Biochemist: The target is a mobilization protein from Haemophilus: MSKLVCNFDKYKGVQLYGMDIHIQRKTDNHSNKDIDLSRKHLNYELVAEHQNEHYYTRAKNRIEQGYTGKRKIRKDGVWTGNVIISSDQEFFKKLTPEQEREFFKTAYDFYCEKYGKENVISAMVHKDETTPPFTLVNCTFNERR

The starting design is a 63-residue minibinder: QNEHISVSGKKITFTFEFMEIEVEVTDNENDEEDMQDLIELARLLVRFYAKNVDPEEYRKLLQ

A model of the two together, with the target as the first chain:
Amino acid sequence: MSKLVCNFDKYKGVQLYGMDIHIQRKTDNHSNKDIDLSRKHLNYELVAEHQNEHYYTRAKNRIEQGYTGKRKIRKDGVWTGNVIISSDQEFFKKLTPEQEREFFKTAYDFYCEKYGKENVISAMVHKDETTPPFTLVNCTFNERR
Amino acid sequence: QNEHISVSGKKITFTFEFMEIEVEVTDNENDEEDMQDLIELARLLVRFYAKNVDPEEYRKLLQ
């Protein structure tokens, strides 16, 4: 029996500072001891745009550009969703590297269709861990569909 | 029938004749639309996985 985990959470704007540091490996002192920073260069990002900006800035700029609601979206309000897709080594061992990338691209394309490509600010695959978790961050202020 | 889906709590099992995949889906916000999105995504990922891991057996299911 093969196993897959799909987890979803929502995050406040202020929480994006910590997410940016963790997901983009911006510190040498991560709580996850499974991270091998010498392998950080193997990590890959599926979103091409705005990758020189912090997550907070990406999300803030997207909200300023696209939000048309009358009520102010507060810094302590929900700005993003976060999907984590993970499994064990035996699951991913059966896929070639190209098939693994296309597996995660399927998830990326799904959320781009649901929320709009411009609202997906990051889709990172971490190859510096024992297994390759996928983490997607998307702005949630627009309607799905 | 090319797949069988059973649900037990937060676990969704996709069963093919040649493969069985259990997906644990967690939506900590308890939003019905978020949960439906995760289930739909899980189905797409499971189908991709089954097709690529054993394409010959998967193709037989499609006839």

How does it sit?

Structural biologist: Every structure and binding outcome here is a computed prediction, with no assay behind it. The binder's third strand and the following loop pair, backbone to backbone, with the target strand from Ser2 to Phe8. The binder's helix lays Leu41, Leu45, Phe48 and Tyr49 across a hydrophobic target surface that includes Phe91, Phe103, Phe110 and Tyr111. Acidic binder residues form salt bridges with target Lys10, Lys114 and Arg144.

Biochemist: With that design as the incumbent, what happens to a mutant with Glu20 to Pro, Glu40 to Arg and Asn52 to Tyr?

Structural biologist: Predicted affinity decreases. In the strand, Pro20 keeps a backbone hydrogen bond to target Ser2 but loses contact with Met1. In the helix, Arg40 gives up the salt bridge to target Lys114, and Tyr52 the hydrogen bond to target Gln99. Any of these losses could contribute.

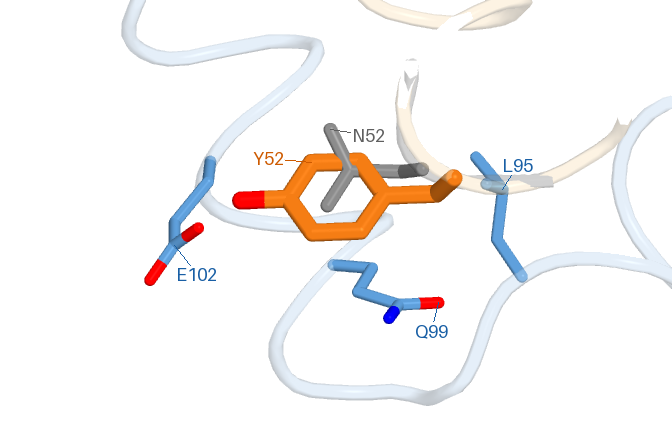
Asn52 to Tyr near target Leu95, Gln99 and Glu102, with the old side chain gray, the new one orange and target residues blue. These views use one predicted model apiece and draw its polar contacts as dashes; the text goes by what most predictions agree on, which may be fewer bonds.

Biochemist: What about Glu24 to Ala, Leu41 to Tyr and Leu45 to Val?

Structural biologist: That mutant is predicted to bind far worse, and its placement is too uncertain to read contacts from. Leu41 originally rests on target Ala107, Phe110 and Tyr111, and Leu45 on Leu4, Ile85, Phe103 and Thr106. Enlarging one while shortening the other may spoil the helix's fit, though the strand edit at 24 could contribute.

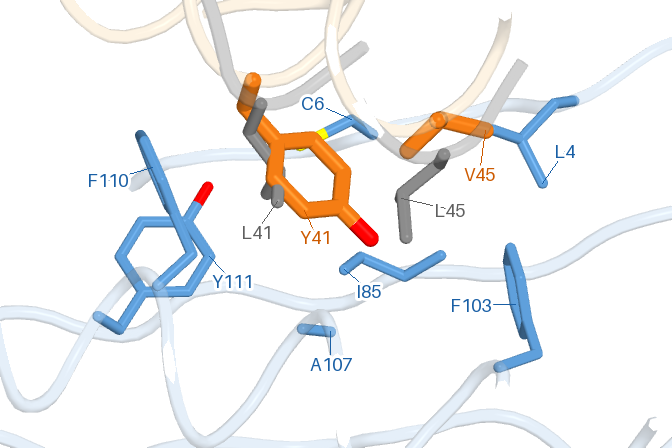
Leu41 to Tyr and Leu45 to Val among target Leu4, Phe103, Phe110 and Tyr111.

Biochemist: And Glu20 to Pro, Val23 to Pro and Val25 to Asp?

Structural biologist: It is predicted to bind worse. The binder shifts, none of the edited residues holds a lasting contact, and its Glu22 loses backbone bonds to target Ser2 and Leu4. Proline has no amide hydrogen to donate and suits strands poorly, so disrupted pairing is a likely cause.

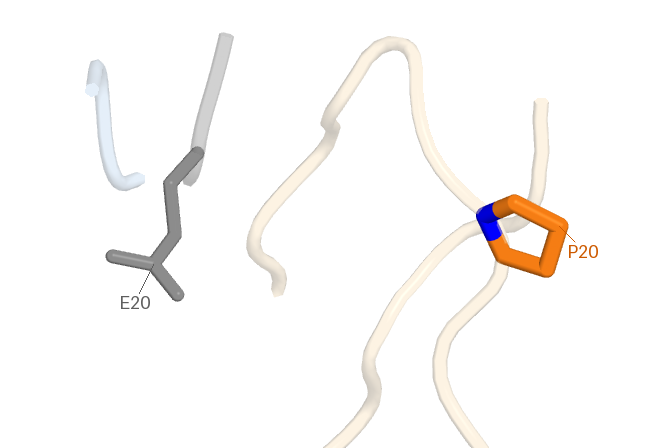
Glu20 to Pro, with the old binder overlaid on the new pose and no target residue near enough to draw.

Biochemist: How do Asn28 to Ser, Glu33 to Gln and Phe48 to Gln fare?

Structural biologist: Predicted affinity hardly changes. Loop residue 28 lets go of target Phe8 and Asp9, and helix residue 33 loses its salt bridge to target Arg144. Gln48 trades the ring's packing for hydrogen bonds to target Thr106 and the Glu102 backbone. Either the old contacts matter little or the new ones compensate.

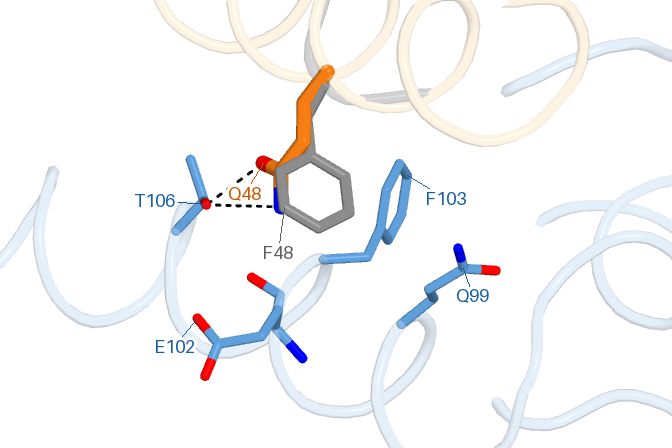
Phe48 to Gln beside target Glu102, Phe103 and Thr106.

Biochemist: Take Val23 to Phe, Glu40 to Arg and Phe48 to Val.

Structural biologist: Predicted affinity increases, and this mutant becomes the incumbent. The strand pairing slides by two residues, so binder Glu22 now bonds to target Leu4 and Cys6. Phe23 meets target Cys6 and Phe8, where valine touched Leu4. Val48 adds target Thr106 to its packing on Glu102 and Phe103, and Arg40 pairs with target Glu113 in place of Lys114. A large strand residue and a smaller helix residue may fit better together, but no edit is isolated.

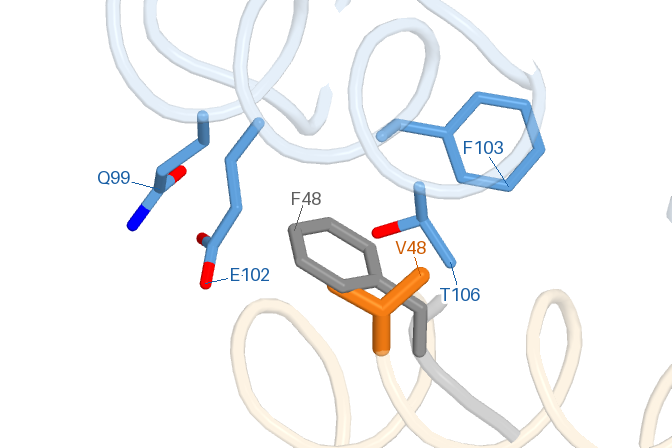
Phe48 to Val beside target Gln99, Glu102, Phe103 and Thr106.

Biochemist: From there, what of Glu22 to Asp, Leu38 to Thr and Arg40 to Asp?

Structural biologist: The mutant is predicted to bind worse. Asp22 loses the salt bridge to target Lys3 and slips back to pairing with Ser2 and Leu4. In the helix, the smaller Thr38 only grazes target Phe8, and Asp40 cannot pair with the likewise acidic target Glu113. The slipped strand and thinner packing are plausible causes.

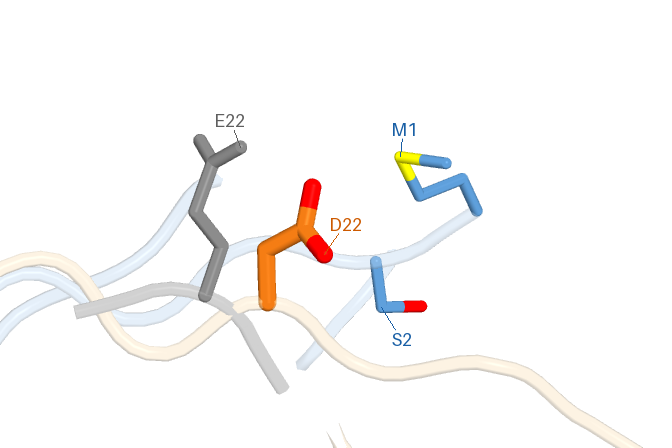
Glu22 to Asp near target Met1 and Ser2, with the old binder overlaid on the new pose.

Biochemist: And Glu22 to Tyr, Asp37 to Trp and Val48 to Leu?

Structural biologist: Predicted affinity decreases. Tyr22 loses the salt bridge to target Lys3 and the backbone bond to Cys6. Trp37, in the helix, still lies against target Lys114 but cannot pair with its charge. Leu48 keeps valine's partners, yet nearby binder Lys51 and Asn52 lose their bonds to target Glu102. The added bulk apparently fails to repay the lost polar contacts.

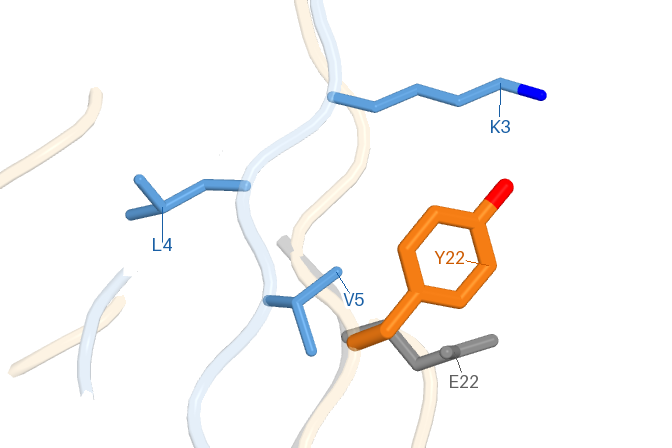
Glu22 to Tyr beside target Lys3, Leu4 and Val5.

Biochemist: What comes of Glu22 to Ile, Phe23 to Trp and Tyr49 to Asn?

Structural biologist: A large decrease in predicted affinity. Ile22 keeps the strand paired without the salt bridge, and Trp23 retains target Cys6 and Phe8. Tyr49 covered target Phe91, Leu95 and Phe103 and hydrogen-bonded to the Phe91 backbone, whereas the short Asn49 only touches Phe91. Uncovering that hydrophobic patch is my leading suspect.

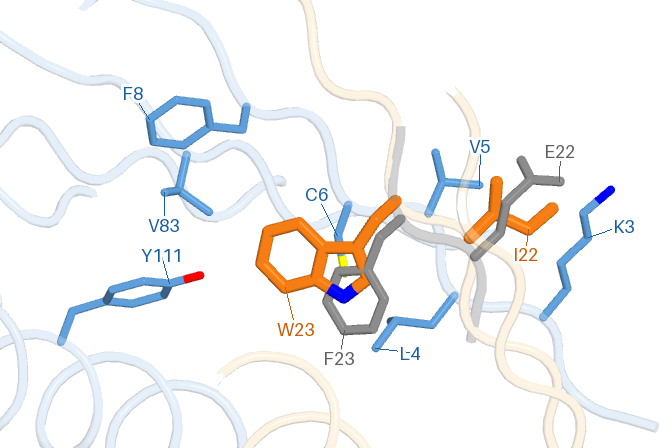
Glu22 to Ile and Phe23 to Trp near target Lys3, Leu4, Cys6 and Phe8.

Biochemist: How about Phe14 to Ile, Val25 to Asn and Leu41 to Asn?

Structural biologist: This mutant is predicted to bind better and takes over as the incumbent. Asn25, just past the pairing strand, still rests on target Phe8 and adds a hydrogen bond to its backbone. Asn41 stays against target Phe110 and swaps packing on Tyr111 for a hydrogen bond. Both amides find partners, which may explain the gain. Position 14, in the second strand, has no persistent target contact either way, though an indirect effect is possible.

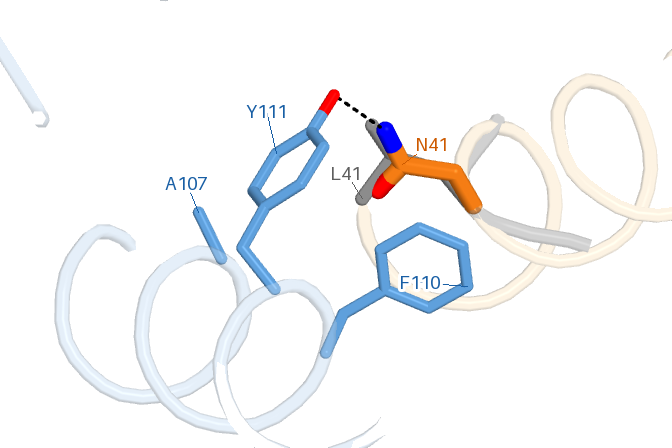
Leu41 to Asn beside target Ala107, Phe110 and Tyr111.

Biochemist: What do Ser8 to Asp, Glu24 to Arg and Leu38 to Tyr do?

Structural biologist: They leave predicted affinity about the same, so the incumbent stays. Binder position 8 is off the interface. Arg24 keeps its backbone bonds to target Cys6 and Phe8, despite nearing the positive Lys3. Tyr38 rests on target Phe8 as leucine did, while binder Asn25 loses its hydrogen bond, so that bond alone may not be decisive.

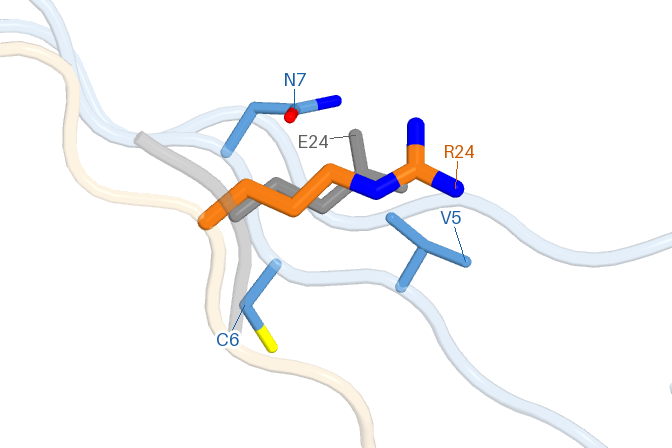
Glu24 to Arg beside target Val5, Cys6 and Asn7.

Biochemist: And Glu22 to Gln, Tyr49 to Lys and Asn52 to Asp?

Structural biologist: Predicted affinity decreases sharply. Gln22 loses its side-chain contact with target Lys3. Lys49 hydrogen-bonds to target Ser2 and the Phe91 backbone, but leaves Leu95 and brings charge to a hydrophobic patch. Asp52 replaces a hydrogen bond to target Glu102 with likely repulsion. Both helix edits look chemically mismatched.

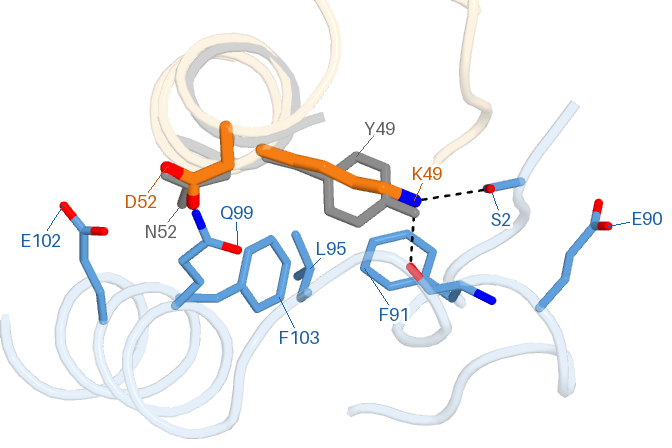
Tyr49 to Lys and Asn52 to Asp among target Phe91, Leu95, Glu102 and Phe103.

Biochemist: What about Phe18 to Gln, Leu38 to Trp and Arg40 to Ala?

Structural biologist: The mutant is predicted to bind much worse. Loop residue 18 only brushes the target before and after, and Ala40 still meets target Phe110. Trp38 reaches beyond target Phe8 to Cys6 and Ile85, while binder Met19 and Glu24 lose packing on the target strand. Tryptophan may wedge the interface apart, or losing Phe18 may unsettle the binder's fold.

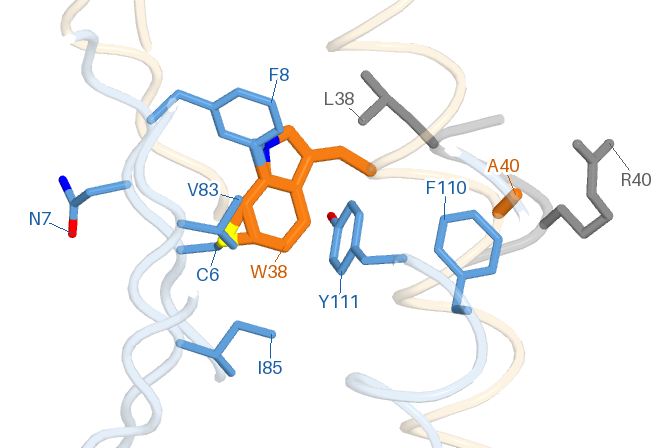
Leu38 to Trp and Arg40 to Ala near target Cys6, Phe8, Ile85 and Phe110.

Biochemist: Consider Glu24 to Arg, Thr26 to Val and Asn52 to Tyr.

Structural biologist: Predicted affinity is essentially unchanged. Arg24 again preserves the strand pairing, and loop residue Val26 touches target Phe8 like the similarly shaped threonine. Tyr52 keeps a hydrogen bond to target Glu102 and adds packing on Leu95, without evident benefit.

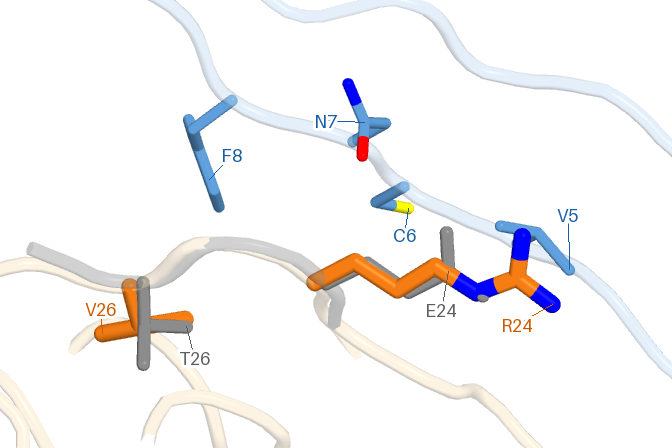
Glu24 to Arg and Thr26 to Val along target Val5, Cys6, Asn7 and Phe8.

Biochemist: And Ile21 to Ser, Glu24 to Leu and Val48 to Phe?

Structural biologist: Binding is predicted to be far worse. The binder shifts, with Ser21 leaving target Leu4 and Leu24 losing its strand pairing. Phe48 keeps target Glu102 and Phe103 but not Thr106. Removing a hydrophobic strand anchor while restoring a bulky helix residue may undo the fit.

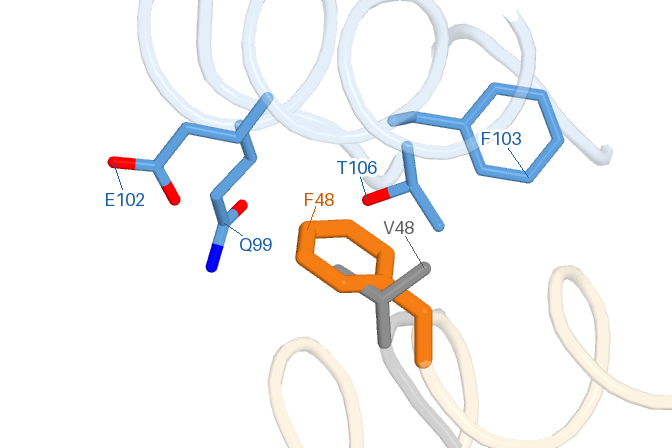
Val48 to Phe beside target Glu102, Phe103 and Thr106.

Biochemist: What happens with Lys10 to Asp, Glu24 to Arg and Asp27 to Pro?

Structural biologist: There is no clear change in predicted affinity. Binder residue 10 sits in a loop off the interface, and Arg24 stays paired. Pro27, in another loop, gives up a salt bridge to the target's own Lys10, which therefore looks dispensable.

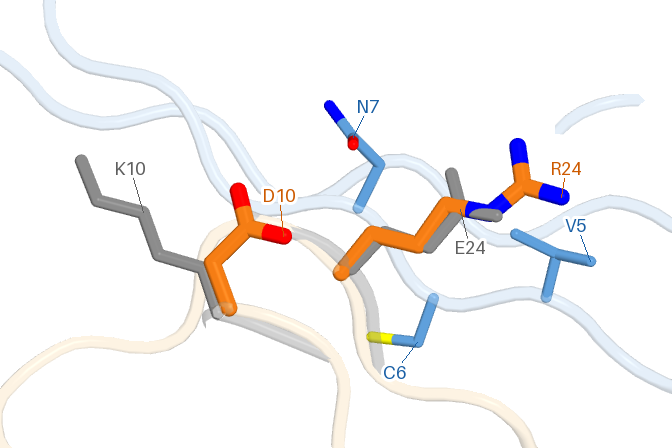
Glu24 to Arg and Lys10 to Asp on the binder, with target Val5, Cys6 and Asn7.

Biochemist: And Glu22 to Phe, Glu24 to Leu and Leu44 to Ala?

Structural biologist: Predicted affinity holds level. Phe22 and Leu24 keep their backbone bonds, and the ring lies on target Lys3 and Val5, perhaps offsetting the lost salt bridge. Helix residue 44 had only slight contact to lose. Leu24 is tolerated here, which points to the edits at 21 and 48 in its earlier mutant.

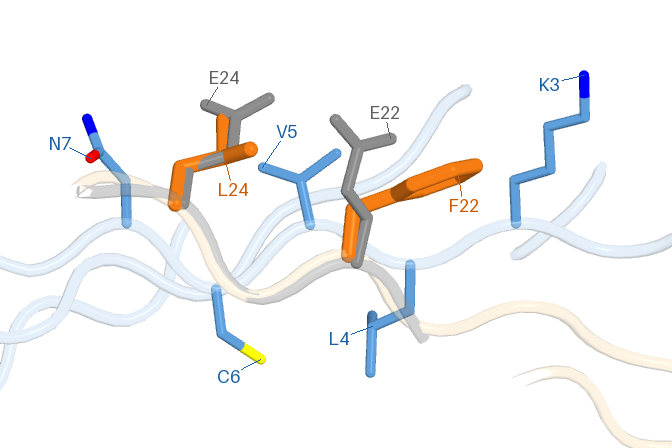
Glu22 to Phe and Glu24 to Leu along target Lys3, Val5 and Asn7.

Biochemist: Which design comes out best overall?

Structural biologist: The incumbent, carrying Phe14 to Ile, Val23 to Phe, Val25 to Asn, Glu40 to Arg, Leu41 to Asn and Phe48 to Val. It is predicted to bind far better than the start, with a confidently modelled interface.

Its sequence is: QNEHISVSGKKITITFEFMEIEFENTDNENDEEDMQDLIRNARLLVRVYAKNVDPEEYRKLLQ

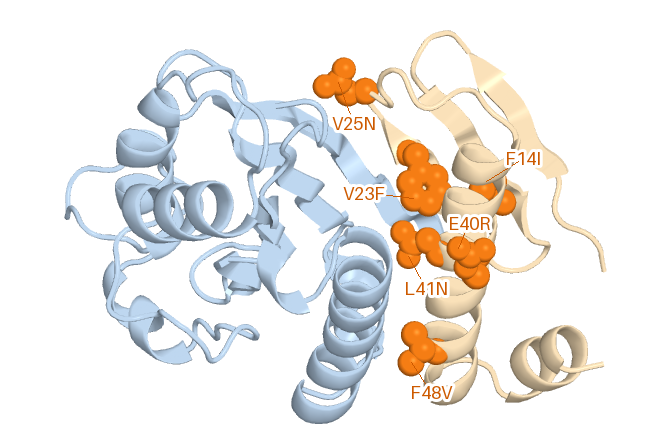
The final complex, with the target pale blue, the binder pale orange and side chains that differ from the start as orange spheres.

Biochemist: So what does this target want from a binder?

Structural biologist: With the caveat that edits always came in groups, the predictions favor a strand whose positions 20, 22 and 24 pair with the target backbone from Ser2 to Phe8. Hydrophobic Ile21 and Phe23 cover target Leu4, Cys6 and Phe8. Position 24 accepts varied side chains, while 22 fares best with glutamate or phenylalanine against target Lys3.

On the helix, they favor leucine at 38 and 45, compact valine at 48, and Tyr49 over target Phe91, Leu95 and Phe103. Asparagines at 25 and 41 offer hydrogen bonds to the target's Phe8 backbone and Tyr111, and 52 suits a neutral donor to target Glu102.

They disfavor proline in the pairing strand, a small polar residue at 21, tryptophan at 38, tyrosine at 41 combined with valine at 45, loss of the ring at 49, and negative charge at 52.